A single arginine stands at the edge of a leucine-rich patch on the target, a STAS domain-containing protein from Pseudoalteromonas. The site is built from helices and neighboring loops, and the binder is a helical miniprotein of 72 residues.

Target sequence: MFAAHGKWQINIAPPVIFVNLIGAFNREGVRAFEQQAVTEVSSFPAGSLQRVVINLAQCELATSDSMEALQNYFSAVASRGYQEIDFIGVNALSRQLLTRLWQDQPVKVLFYLDADAYLIQHPHYRDAAPWLRVSTNQ

Starting binder sequence: SSADRWRALMKIAMMLMFPGGVVASGERYRRLRRLLRSFEADPEASPEDRELARVALEELRRQWRAYLERNA

Every structure and every verdict on binding here comes from prediction, with nothing measured.

In the starting model, the binder's first helix lays Met10, Ala13, Met14 and Met17 against the target's Leu97, and Phe18 reaches from the following loop toward the target's Leu61. The binder's third helix covers the target's Leu93 and, through Asp49, forms a salt bridge with that arginine, Arg100. Replacements always refer to binder positions, and each variant is made from the best design so far and compared with it.

## Variant 1

With F18I and E59L together, computed binding goes down. The binder's Phe18 starts out against the target's Leu56, Cys59, Leu61 and Leu70, and its Glu59 against the target's Leu93. The variant has no reliable placement on the target, so its new contacts are unknown and neither replacement can be singled out.

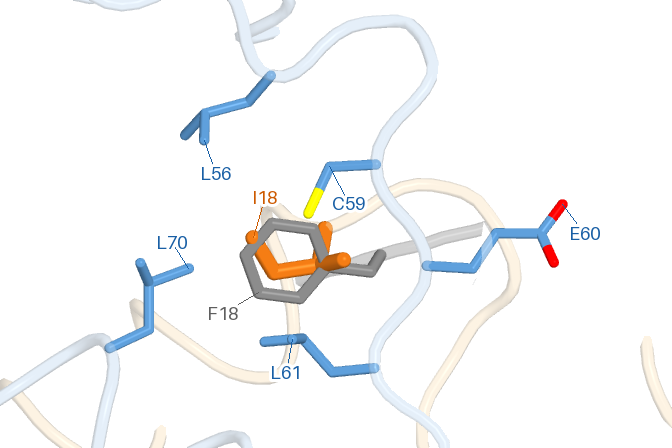
F18I near the target's Leu56, Cys59, Leu61 and Leu70, with the old side chain gray, the new one orange and target residues blue. Only one of the repeated predictions is pictured each time, with dashes for its possible hydrogen bonds; the description keeps to bonds found in a majority of the models.

## Variant 2

F18I alone sends computed binding down, and the pose is uncertain. Isoleucine is hydrophobic but shorter than phenylalanine and branched next to the backbone. In this setting it may fit poorly where the ring reaches the target's Leu56 and Leu70.

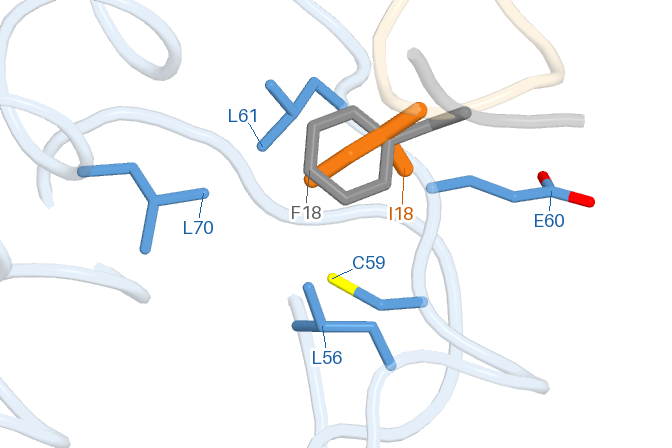
F18I beside the target's Leu56, Cys59, Glu60, Leu61 and Leu70.

## Variant 3

M14S is paired with E59V, and computed binding goes down. No dependable pose emerges. The binder's Met14 lies on the target's Gln71 and Leu97, which a small, polar serine would probably leave less covered, but the valine replacing Glu59 beside the target's Leu93 could also be responsible.

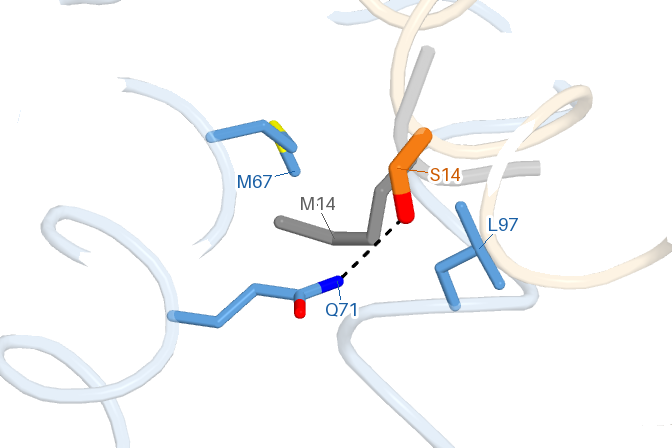
M14S with the target's Met67, Gln71 and Leu97.

## Variant 4

M15E leaves computed binding about level and is not kept. Glutamate rests on the target's Met67 as methionine does, while the binder's Met17 loses a backbone hydrogen bond to the target's Asn91. Tolerance of a charge suggests that position 15 is partly exposed to water.

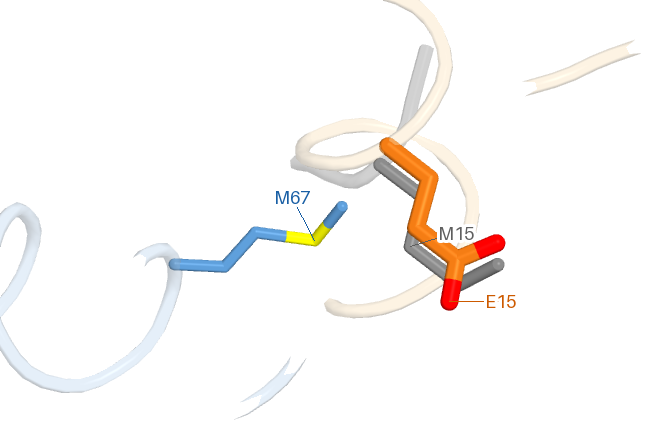
M15E next to the target's Met67.

## Variant 5

Computed binding goes down under G20R and E59D. The binder's loop residue Gly20 only grazes the target's Glu60, and Glu59 leans on the target's Leu93. Arginine might restrict the loop, or the shorter aspartate might lose that packing; an uncertain pose cannot separate the two.

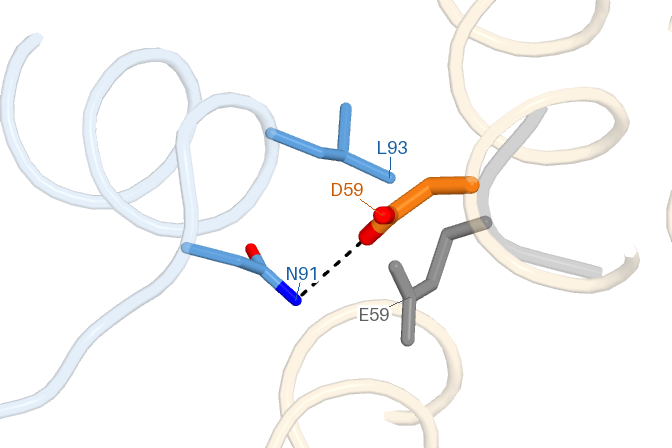
E59D near the target's Asn91 and Leu93.

## Variant 6

After F18L, computed binding is essentially unchanged, so Phe18 stays. Leucine keeps the contacts with the target's Leu56, Cys59 and Leu61, gives up Leu70 and picks up Glu60. An aromatic ring therefore seems dispensable if another hydrophobic side chain can settle against this loop.

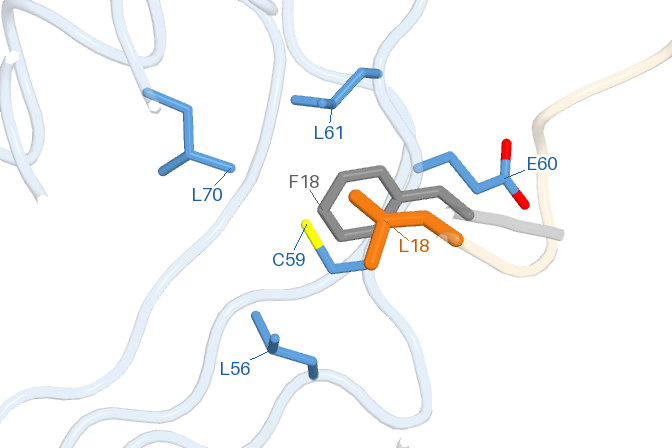
F18L among the target's Leu56, Cys59, Glu60, Leu61 and Leu70.

## Variant 7

P19I brings computed binding down and leaves the placement in doubt. The binder's Pro19 makes only glancing contact with the target's Cys59, so lost packing explains little. Proline restricts the backbone and may hold the loop in a shape that presents residue 18 to the target.

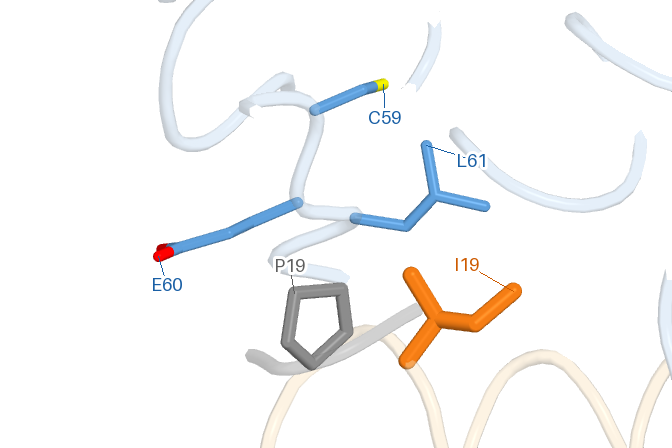
P19I, laid onto the earlier design's pose, by the target's Cys59, Glu60 and Leu61.

## Variant 8

When M17V joins E48D, computed binding goes down, with no trustworthy pose. The binder's Met17 packs against the target's Ser94, Leu97 and Leu98 and makes backbone hydrogen bonds to Asn91 and Ser94, whereas Glu48 merely brushes the target's Arg100. Short, branched valine is the likelier cause, though it is not tested alone.

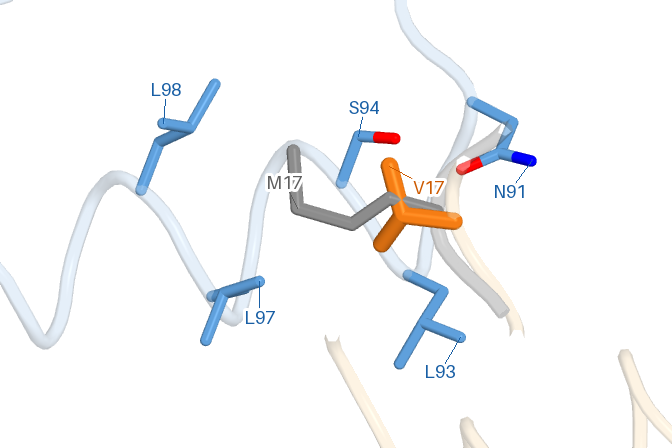
M17V with the target's Asn91, Ser94, Leu97 and Leu98.

## Variant 9

The pair M17Y and L52V takes computed binding down. Tyrosine puts a rigid ring where the binder's methionine meets the target's Ser94, Leu97 and Leu98. Valine shortens a residue that lightly touches the target's Leu93, Gln96 and Arg100. The model cannot place the variant firmly, and either change could matter.

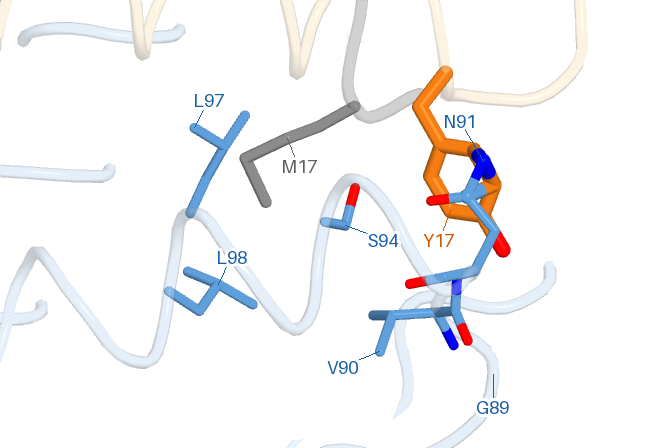
M17Y near the target's Asn91, Ser94, Leu97 and Leu98.

## Variant 10

With A13Y, computed binding goes down. The binder's Ala13 already touches the target's Leu97 with just a methyl group, suggesting little spare room. Tyrosine may push the helices apart, though the pose is too uncertain to show this.

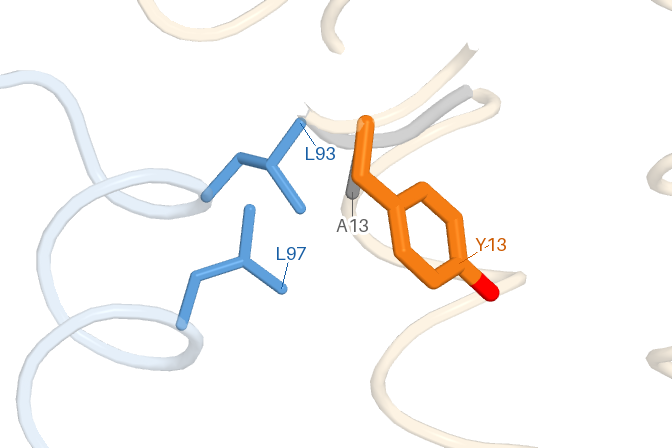
A13Y facing the target's Leu93 and Leu97.

## Variant 11

E48R and V55I both alter the third helix, and computed binding goes down. The first puts a positive charge near the target's Arg100, which may repel it. The second enlarges a side chain resting on the target's Ala92, Leu93 and Gln96. Without a credible pose, their effects remain entangled.

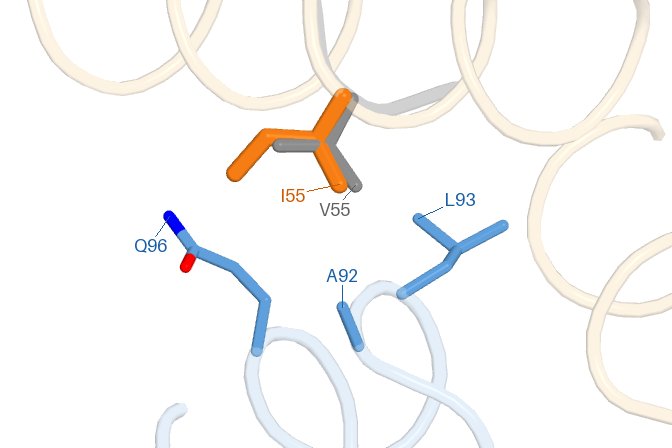
V55I beside the target's Ala92, Leu93 and Gln96.

## Variant 12

For M17Y by itself, computed binding goes down and the pose is unresolved, so tyrosine needs no help from L52V to do harm. The space by the target's Ser94, Leu97 and Leu98 seems to suit a slender, flexible methionine, which would also fit the earlier result with valine.

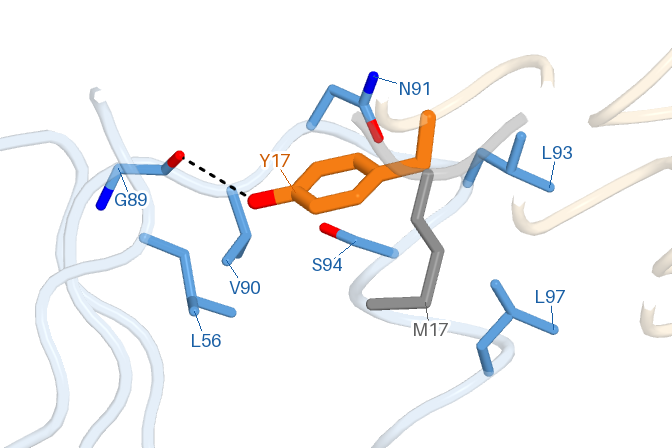
M17Y with the target's Val90, Asn91, Leu93, Ser94 and Leu97.

## Variant 13

F18H moves computed binding down, with no settled placement. Histidine keeps a flat ring but adds nitrogens that need hydrogen-bond partners, which the target's Leu56, Leu61 and Leu70 side chains cannot supply. Since leucine is tolerated here, hydrophobicity probably matters more than a ring.

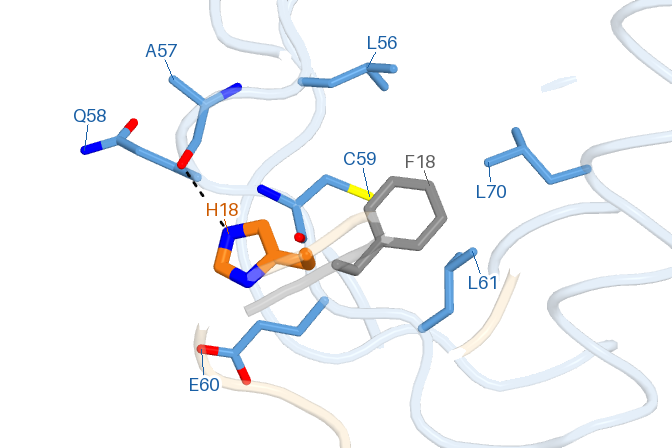
F18H near the target's Leu56, Cys59, Leu61 and Leu70.

## Variant 14

With Q63H, computed binding goes up, making this the best design so far. Neither glutamine nor histidine at this third-helix position keeps steady contact with the target. Elsewhere, the binder's Met17 loses its backbone hydrogen bonds to the target's Asn91 and Ser94, and the binder's Ala56 leaves the target's Leu93. The contacts do not explain the gain.

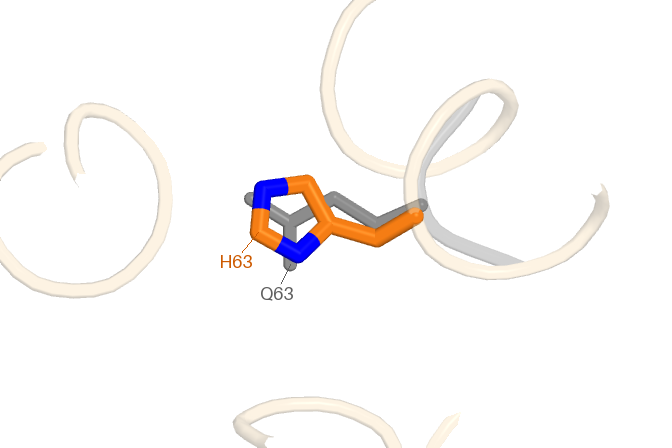
Q63H, with no target residue close enough to be drawn.

## Variant 15

F18I, now alongside His63, sends computed binding down. In the best design so far, Phe18 sits on the target's Cys59, Leu61 and Leu70. With isoleucine the pose becomes doubtful again, so His63 is evidently not enough to accommodate it.

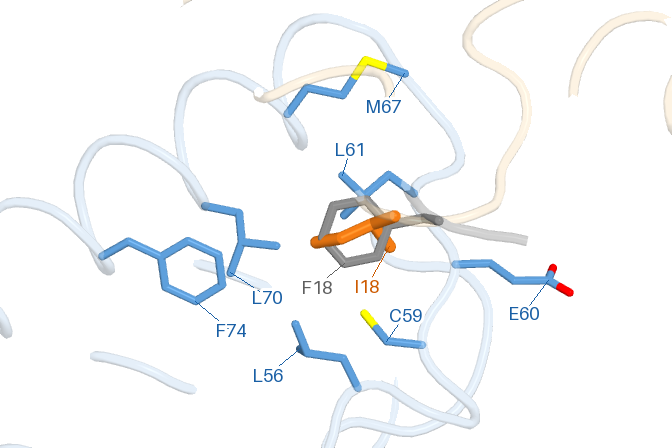
F18I with the target's Cys59, Leu61, Met67, Leu70 and Phe74.

## Variant 16

Combining F18I with V55L makes computed binding go up, and both are carried forward. The binder's Ile18 keeps the target's Cys59 and Leu61 and trades Leu70 for Glu60. Its Leu55 holds the target's Ala92 and Leu93 and extends to Gln96. The binder's Leu52 and Ala56 now pack against the target's Leu93, and Met17 regains its backbone hydrogen bond to the target's Ser94.

Only V55L separates this variant from the previous one. Leucine's longer reach and preference for helices may seat the third helix in a way that lets Ile18 fit. Whether Leu55 would help with Phe18 still present is untested.

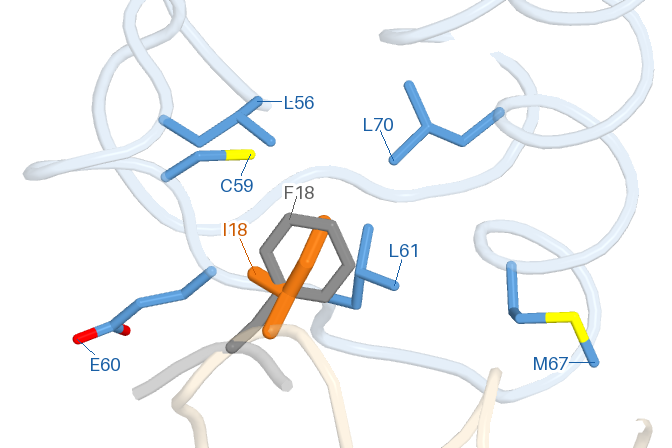
F18I among the target's Cys59, Glu60, Leu61 and Leu70.

## Variant 17

G20L drives computed binding far down, with no reliable pose. The binder's Gly20 scarcely meets the target's Glu60, so there is little contact to lose. Glycine may allow a turn that other residues resist, or a side chain here may crowd the target's loop.

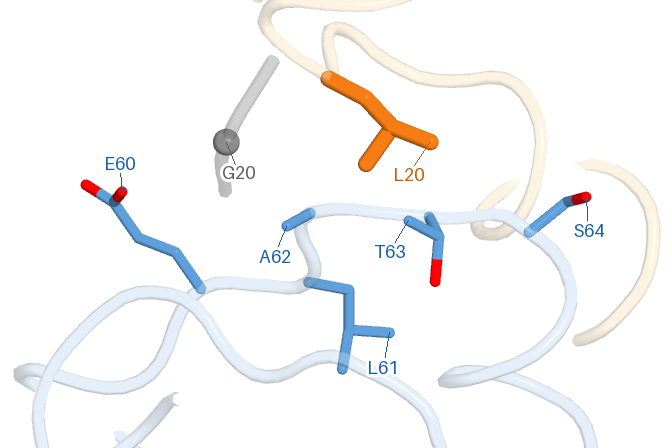
G20L, laid onto the earlier design's pose, near the target's Glu60, Leu61, Ala62, Thr63 and Ser64.

## Variant 18

Computed binding goes up with M14F, which joins the best design so far. The binder's Met14 touches the target's Met67, Gln71, Leu97 and Leu101; phenylalanine gives up Leu101 but adds Leu70 and Phe74. The broad ring probably fills this hydrophobic hollow between helices more fully. The gain comes even though the binder's Met17 loses its backbone hydrogen bond to the target's Ser94, and its Ala56 loses the target's Leu93.

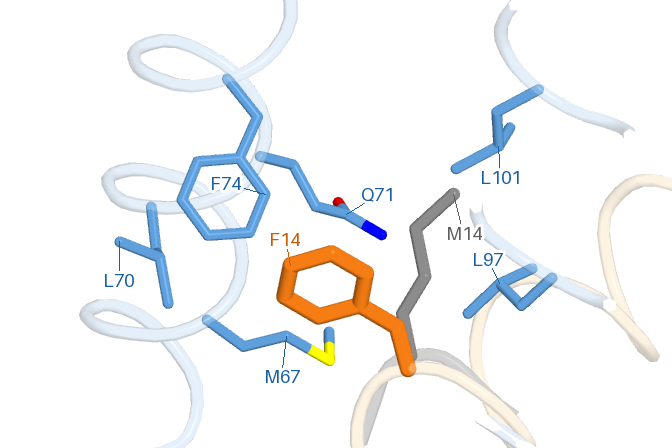
M14F with the target's Met67, Leu70, Gln71, Phe74, Leu97 and Leu101.

## Variant 19

Under G20L and E51R, computed binding goes down sharply and the placement is uncertain. The binder's Gly20 just skims the target's Leu61, as its Glu51 does the target's Gln96. The earlier drop with G20L alone makes leucine the likely cause, leaving the arginine's effect unknown.

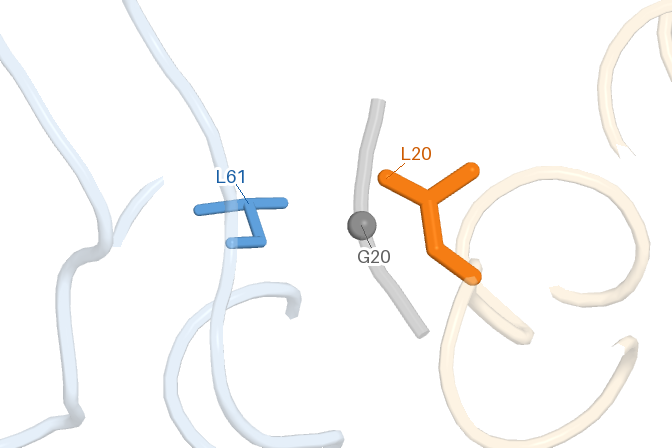
G20L, laid onto the earlier design's pose, beside the target's Leu61.

## The resulting design

The best design overall is variant 18, carrying M14F, F18I, V55L and Q63H. Its predicted binding is far better than that of the start, and its interface is modelled with confidence.

Final binder sequence: SSADRWRALMKIAFMLMIPGGVVASGERYRRLRRLLRSFEADPEASPEDRELARLALEELRRHWRAYLERNA

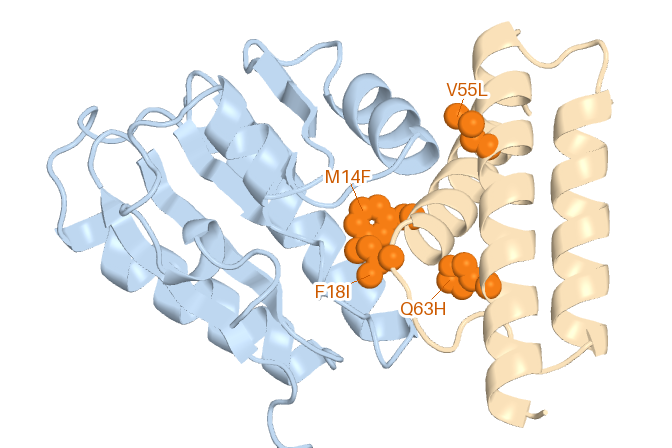
The whole final complex, with the target pale blue, the binder pale orange and side chains that differ from the start shown as orange spheres.

## What the target wants from a binder

The predictions favor a hydrophobic first helix shaped around the target's Leu97. Binder position 14 does best with phenylalanine, reaching the target's Leu70 and Phe74. Position 13 prefers small alanine to tyrosine, and position 17 suits flexible methionine against the target's Leu93, Ser94 and Leu98. The binder's Trp6 and Met10 cover the target's Arg100 and Leu101 respectively, though neither is varied, and position 15 tolerates a charge.

In the binder's loop, the models favor a hydrophobic residue at 18 against the target's Cys59 and Leu61: phenylalanine and leucine fare alike, and isoleucine succeeds only together with Leu55. The binder's Pro19, whose backbone ends up hydrogen-bonded to that of the target's Leu61, and Gly20 are best retained.

On the third helix, the favored design spreads Leu52 and Leu55 over the target's Leu93 and Gln96. It keeps Asp49 paired with the target's Arg100 and Glu59 hydrogen-bonded to the target's Asn91, although neither is tested on its own. His63 is favored for reasons the contacts do not reveal.

The predictions argue against tyrosine at binder positions 13 and 17, histidine at 18, and bulky hydrophobic replacements for the loop's proline and glycine.